Side-chain swaps in a minibinder against a TonB C-terminal domain-containing protein

The target is a TonB C-terminal domain-containing protein from Alphaproteobacteria.

Target sequence: MKRITLLCAALTLAGCIARGDPAASVAMACPVPVEASILPQPEYPRTEAREGYEDSCLVRFDVDRSGAPVNLDTRCTYKAFAESAEVAMKTARFDKRLARKLPAGAQCASYPISYELTG

Starting binder: QDLERASPIVVVVLLDDGTTYNFVFPRDRLDDASAEAAIRSQPLSPETRERLRRALRRLIERRRRAA

Predicted complex (target, then binder):
Amino acid sequence: MKRITLLCAALTLAGCIARGDPAASVAMACPVPVEASILPQPEYPRTEAREGYEDSCLVRFDVDRSGAPVNLDTRCTYKAFAESAEVAMKTARFDKRLARKLPAGAQCASYPISYELTG
Amino acid sequence: QDLERASPIVVVVLLDDGTTYNFVFPRDRLDDASAEAAIRSQPLSPETRERLRRALRRLIERRRRAA
């Protein structure tokens, strides 16, 4: 793995979702996708890349008072991708106010990560 | 409360030369236009752009079929 380049899609927030996942509507609508203030930067597992595996992961978590993700529950097809996603998520940070808006301990915050090959 | 804020998705694309690109998209706007804009926003070679475009199109189609 020689280089990791983060490419952002155009505009961040405006016009992105007509029916977005509302954070305030958490009673029955978990998990809630959340925006990171410090983005996770996952690395592609080397063995799985060589063997041609791809994955789509969803990380569910709580956000603590500092904006750090805690109590991670990572769902992927393959363990190596789950490990990659969790390592990346541990360095991510979120809006501290999410800790007050989401049910404590319910792991309502979520962050999707996909791993794709060019093959 | 802010219903228009996009939930991002991170897409990790690995090229066959070992290079990795991490894309961040609004989750509900991962489509051909957004993928092209993300690719065009960086100084990439035409070959790299085409490889990334193919990978992102494949992901977009897979997500469309799953919907």
């Amino acid at each position: 793995m020689k280089r990791i380049t983060l490419l952002c899609a155009a505009l961040t927030l405006a016009g992105c979702i007509a029916r977005g996942d509302p954070a305030a509507s958490v009673a029955m609508a978990c998990p809630v996708p959340v925006e990171a203030s410090i983005l996770p930067q996952p690395e592609y597992p080397r063995t799985e890349a060589r063997e041609g595996y791809e994955d789509s992961c969803l990380v569910r978590f709580d956000v603590d008072r500092s904006g750090a993700p805690v109590n991670l529950d990572t769902r992927c097809t393959y363990k190596a991708f789950a490990e990659s996603a969790e390592v990346a998520m541990k360095t991510a940070r979120f809006d501290k106010r999410l800790a007050r808006k989401l049910p404590a301990g319910a792991q309502c915050a979520s962050y999707p990560i996909s791993y794709e090959l060019t093959g | 409360q802010d219903l228009e804020r996009a939930s991002p998705i991170v897409v990790v694309v690995l090229l066959d030369d070992g290079t990795t690109y991490n894309f961040v998209f609004p989750r509900d706007r991962l489509d051909d236009a957004s993928a092209e804009a993300a690719i065009r926003s960086q100084p990439l070679s035409p070959e790299t752009r085409e490889r990334l475009r193919r990978a992102l199109r494949r992901l977009i189609e897979r997500r469309r079929r799953a919907a």

All structures and binding effects here, however plausible, are computed predictions rather than measurements.

1. The swap is Asp16 to Ser, in a binder loop where Asp grazes target Thr118. This mutant's predicted binding is on par with that of the starting design, which remains the parent. Ser only brushes target Thr118 and Gly119, suggesting that the lost charge matters little.

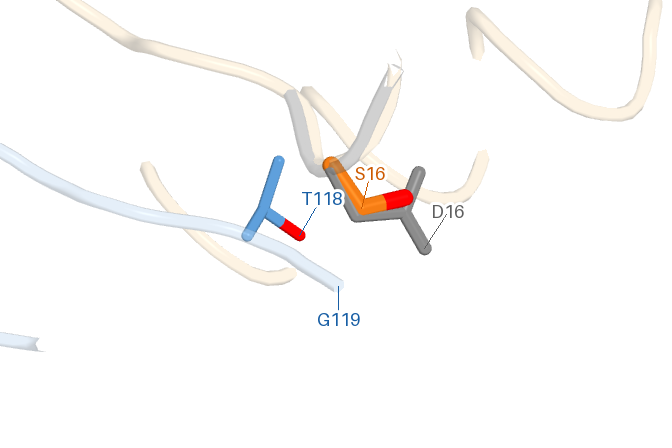
Asp16 to Ser near target Thr118 and Gly119, with the old side chain gray, the new one orange and target residues blue. Each close-up shows one of several predicted models, with close polar atoms joined by dashes; the text counts only contacts that most of the models share.

2. Leu3 to Met is paired with Ser7 to Leu. Binder Leu3, in the first helix, has no lasting target contact, while loop residue Ser7 rests on target Pro33. When both are introduced, predicted binding holds steady, and neither is kept. The pose shifts and binder Leu7 reaches target Pro33 and Val34, apparently for no net gain.

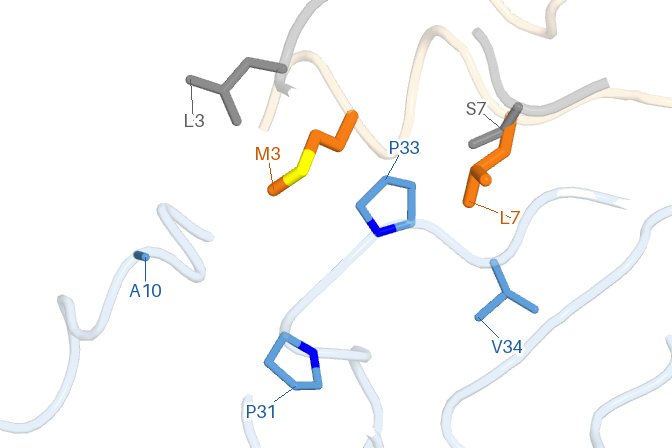
Ser7 to Leu and Leu3 to Met near target Pro33 and Val34, with the old binder overlaid on the new pose.

3. Leu14 to Ala shortens a first-strand side chain that lies against target Tyr44, Ala49 and Leu117. The swap shifts predicted binding favorably, and this mutant becomes the parent. Ala retains target Tyr44 and the backbone hydrogen bonds to target Glu116 and Thr118. The binder moves, and its Arg27 gains a hydrogen bond to target Ser110. Less bulk may let the paired strands settle better.

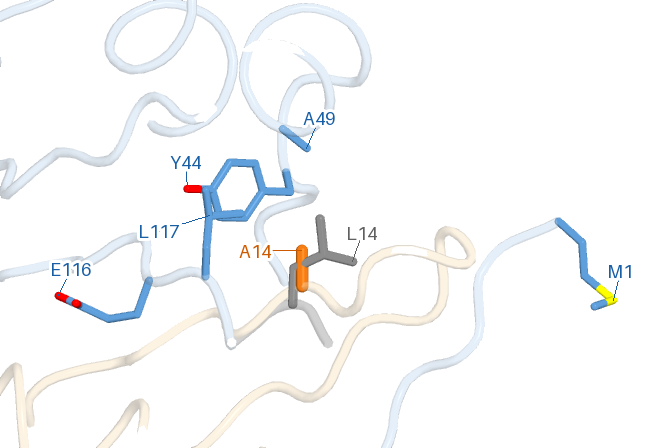
Leu14 to Ala beside target Tyr44, Ala49, Glu116 and Leu117.

4. Phe23 to Met comes with Leu52 to Arg. The binder's second-strand Phe23 contacts target Leu7, and its third-helix Leu52 skims target Thr118. With these swaps, the modelled hold loosens greatly, so the parent stays. No reliable bound arrangement emerges. Either swap could disturb the binder's hydrophobic core.

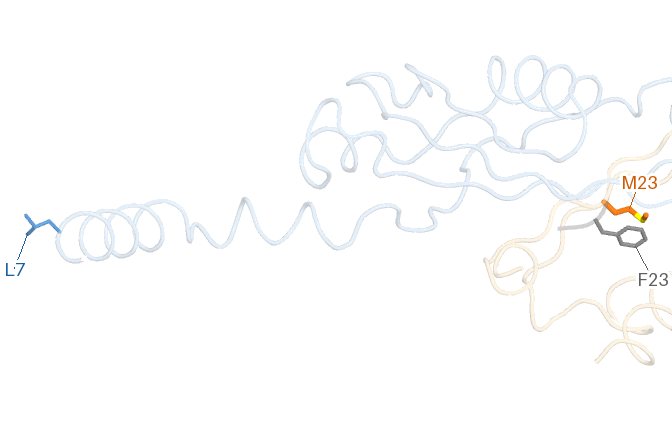
Phe23 to Met with target Leu7.

5. Val10 to Ala trims a first-strand residue that touches target Pro42 and Tyr111. After the swap, the binder is predicted to hold on far more tightly, and it becomes the parent. Ala meets target Ile113 and keeps the backbone bonds to target Pro112 and Ser114. The pose shifts, bringing binder Leu3 onto target Pro33, so the gain may come from reseating the whole binder.

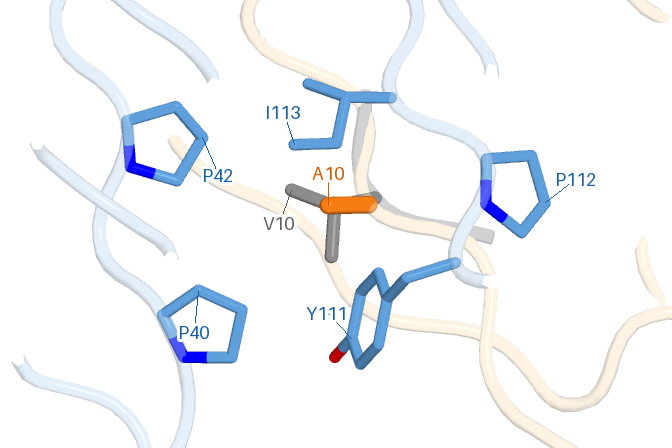
Val10 to Ala among target Pro42, Tyr111, Pro112 and Ile113.

6. Leu52 to Glu replaces a binder residue that only grazes target Thr118. Computed binding for this mutant is far weaker than the parent's, and it is dropped. The binder docks differently, with no persistent target contact from the Glu. Since Leu offers the target so little, the charge probably upsets the binder's own packing.

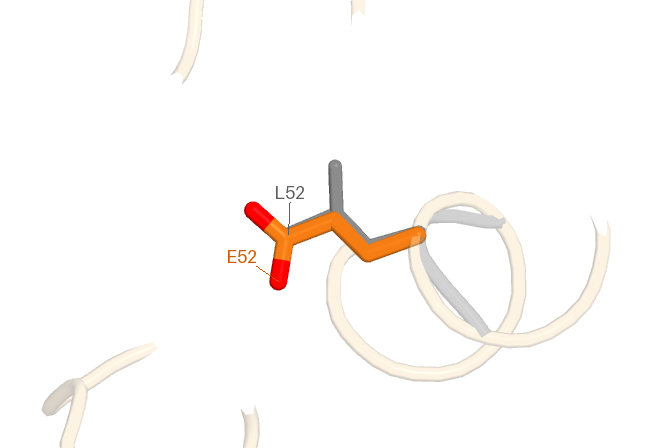
Leu52 to Glu, with the old binder overlaid on the new pose and no target residue close enough to draw.

7. Pro8 to Ala and Val13 to Ala alter first-strand residues that contact target Tyr111 and Glu116, respectively. When they enter the parent, predicted binding declines sharply, and both are discarded. Each Ala makes only glancing contacts, and binder Leu3 leaves target Val32 and Pro33. Thinner packing along the strand is a likely cause, though the two effects cannot be separated.

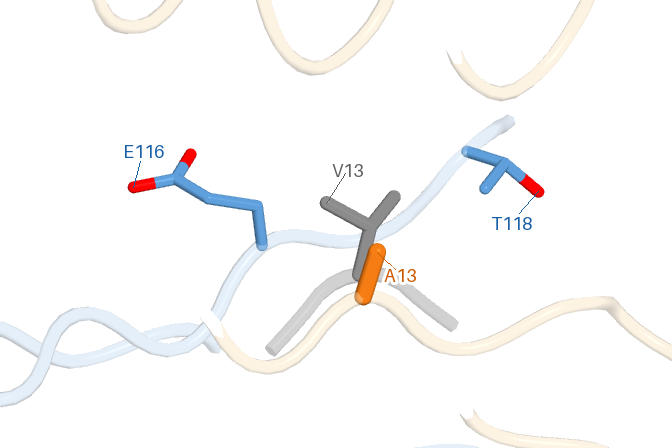
Val13 to Ala near target Glu116 and Thr118.

8. Arg58 to Leu joins Arg62 to Asn in the third helix. Binder Arg58 forms a salt bridge with target Glu54 and a hydrogen bond to the backbone of target Leu117, while binder Arg62 pairs with target Glu116. The swaps shift computed binding very unfavorably and are not kept. Neither new residue engages the target steadily, suggesting that this acidic patch needs long, positive partners.

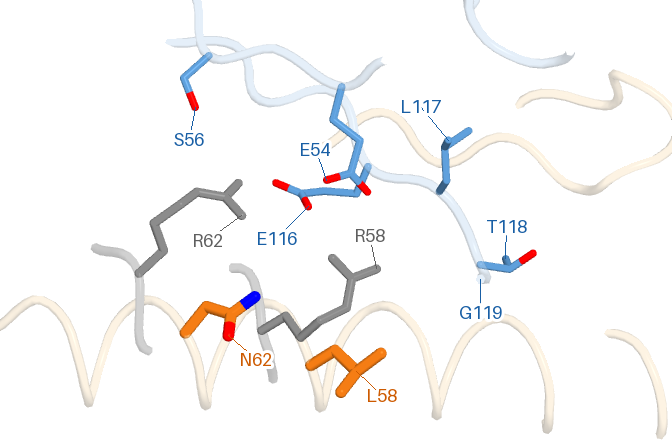
Arg58 to Leu and Arg62 to Asn near target Glu54, Glu116 and Leu117.

9. Ile9 to Val removes a carbon from a first-strand side chain resting on target Pro112. With Val, the predicted hold loosens, and Ile stays. Val still reaches the same proline, so the contacts do not explain the loss.

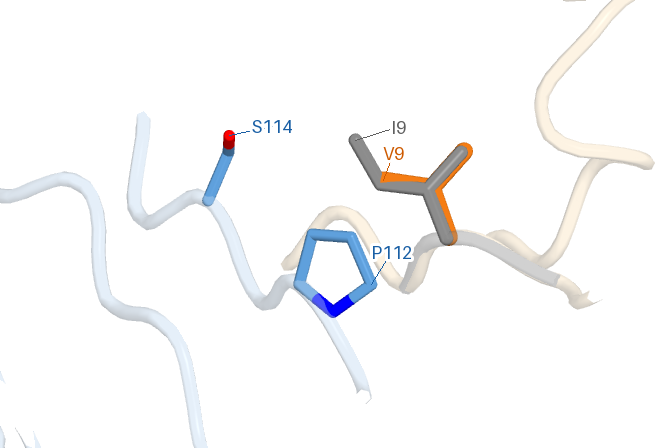
Ile9 to Val beside target Pro112 and Ser114.

10. Asp16 to Pro accompanies Leu52 to Ile, at binder positions that both lightly touch target Thr118. After these swaps, the binder is expected to hold on more tightly, and both pass into the new parent. Contacts hardly change, with Pro also brushing target Gly119. Pro may stiffen the loop or Ile may suit the core, but neither can be credited alone.

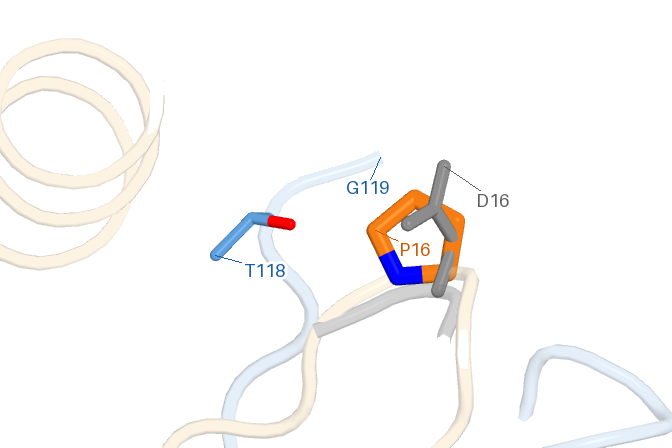
Asp16 to Pro near target Thr118 and Gly119.

11. Ile9 to Val is combined with Val12 to Ala. Binder Ile9 contacts target Pro112, and Val12, on the same strand, nestles among target Pro42, Tyr44 and Tyr115. This mutant's predicted binding is weaker than that of the parent, which stays. The new Val scarcely reaches target Pro112, the Ala loses target Tyr44, and binder Arg27 releases target Ser110 and Pro112. The shorter side chains probably cover this surface less well.

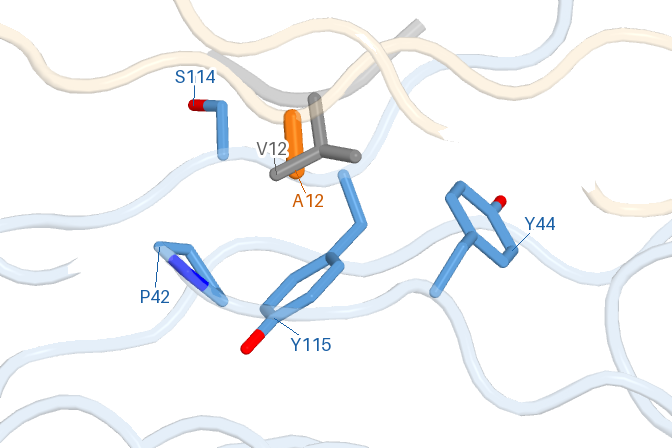
Val12 to Ala in the double mutant, with target Pro42, Tyr44 and Tyr115.

12. Val12 to Ala now comes alone, at the binder site facing target Pro42, Tyr44 and Tyr115. When it is introduced, modelled binding declines, so Val is retained. The backbone bonds survive, but Ala again misses target Tyr44, and binder Arg27 again loses target Ser110 and Pro112. Val's branched side chain seems to fill this aromatic patch better.

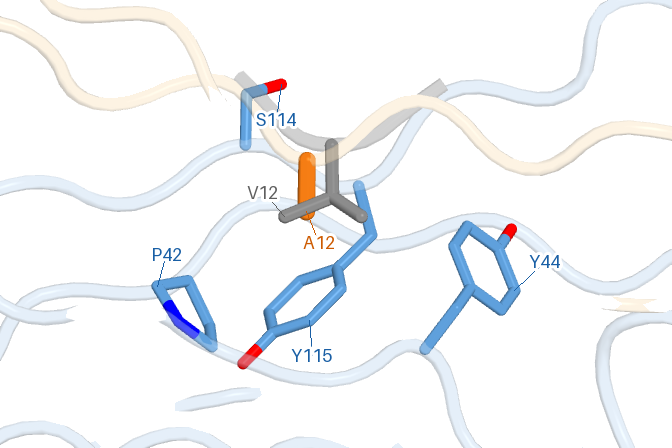
Val12 to Ala alone, with target Pro42, Tyr44 and Tyr115.

13. Ala10 to Ile enlarges the binder residue lying on target Ile113. The swap leaves predicted binding about where it was, and Ala stays. Ile adds contacts with target Pro40, Pro42 and Tyr111, while binder Val24 loses target Leu39, perhaps an even trade. Small size alone therefore cannot explain Ala's earlier advantage over Val.

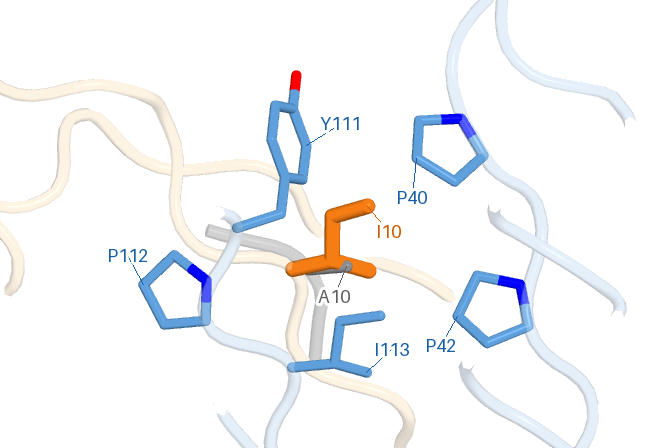
Ala10 to Ile among target Pro40, Pro42, Tyr111 and Ile113.

14. Val13 to Arg changes a binder residue that, in this parent, just skims target Glu116 and Thr118. With Arg, the computed hold loosens greatly, and the mutant is set aside. It cannot be placed on the target with confidence. Despite the nearby acid, a long, charged side chain may not fit within the binder's fold here.

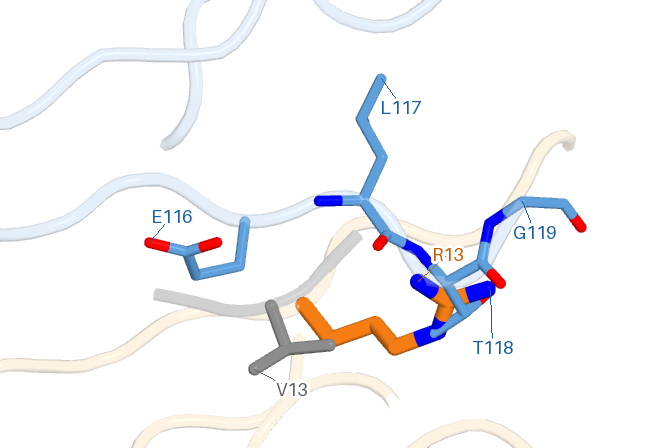
Val13 to Arg overlaid on the parent's pose, near target Glu116, Leu117 and Thr118.

15. Leu3 to Val is paired with Pro8 to Trp. Binder Leu3 leans on target Pro33, and binder Pro8 on target Tyr111. After the swaps, the binder is predicted to hold on far more loosely, and neither is kept. Val makes no lasting contact, Trp lies against target Glu35 instead, and binder Arg27 loses its bonds to target Ser110. Val may be too short, or Trp too bulky.

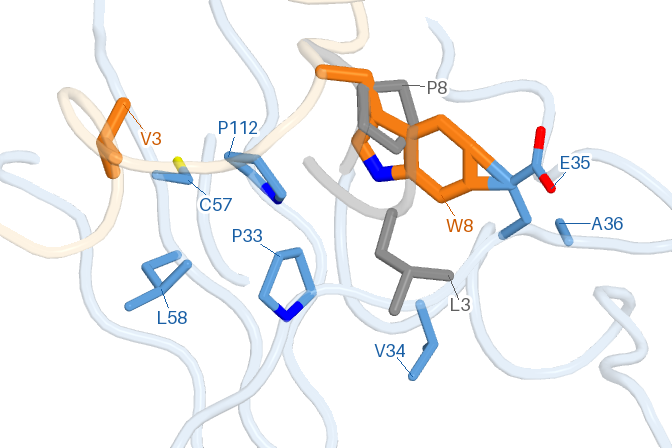
Pro8 to Trp and Leu3 to Val near target Pro33, Val34 and Glu35, with the old binder overlaid on the new pose.

16. Val12 to Tyr comes with Ala55 to Trp. Binder Val12 touches target Pro42, Tyr44 and Tyr115, and the binder's third-helix Ala55 touches target Thr118. Predicted binding for this mutant is far weaker than the parent's, and it is dropped. Trp keeps target Thr118, but the pose shifts and Tyr lies on target Tyr44, Ala49 and Leu117. Backbone bonds from binder Ala10 to target Pro112 and from binder position 12 to target Ser114 disappear, suggesting that the added bulk displaces the strand.

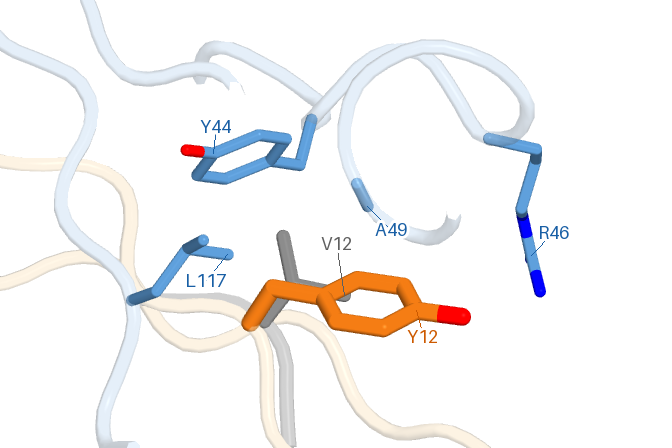
Val12 to Tyr near target Tyr44, Ala49 and Leu117, with the old binder overlaid on the new pose.

The best design is mutant 10, which carries Val10 to Ala, Leu14 to Ala, Asp16 to Pro and Leu52 to Ile. Its interface is confidently modelled, and its predicted binding is far better than the starting binder's.

Final binder: QDLERASPIAVVVALPDGTTYNFVFPRDRLDDASAEAAIRSQPLSPETRERIRRALRRLIERRRRAA

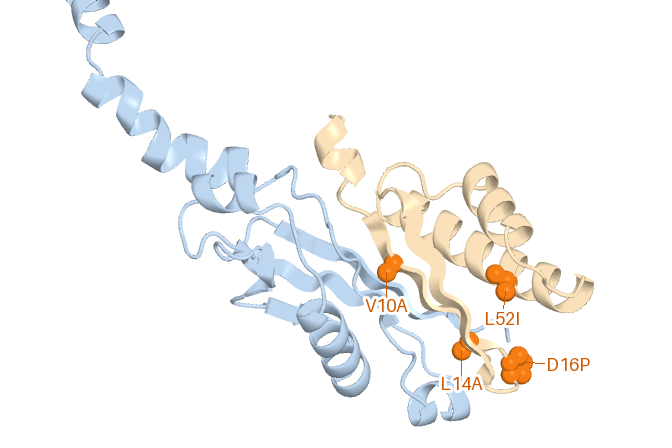
The final complex, with the target pale blue, the binder pale orange and side chains that differ from the start as orange spheres.

The predictions favor a binder strand whose positions 10, 12 and 14 pair through the backbone with target Pro112, Ser114, Glu116 and Thr118. Along that strand, they prefer Ile to Val at 9, Val to Ala at 12, and Ala to Leu at 14. At 10, Ala does far better than Val, and Ile about matches Ala in a later parent. They also favor keeping binder Arg58 and Arg62 near target Glu54 and Glu116, and binder Leu3 and Pro8 against target Pro33 and Tyr111, although this evidence comes from paired swaps. Binder Arg27's bonds to target Ser110 may help too, since several poorer mutants lose them. Binder Pro16 and Ile52 are favored as a pair. The predictions argue against charge at binder positions 13 and 52, where aliphatic side chains suit, and against large aromatics at 12 and 55 together.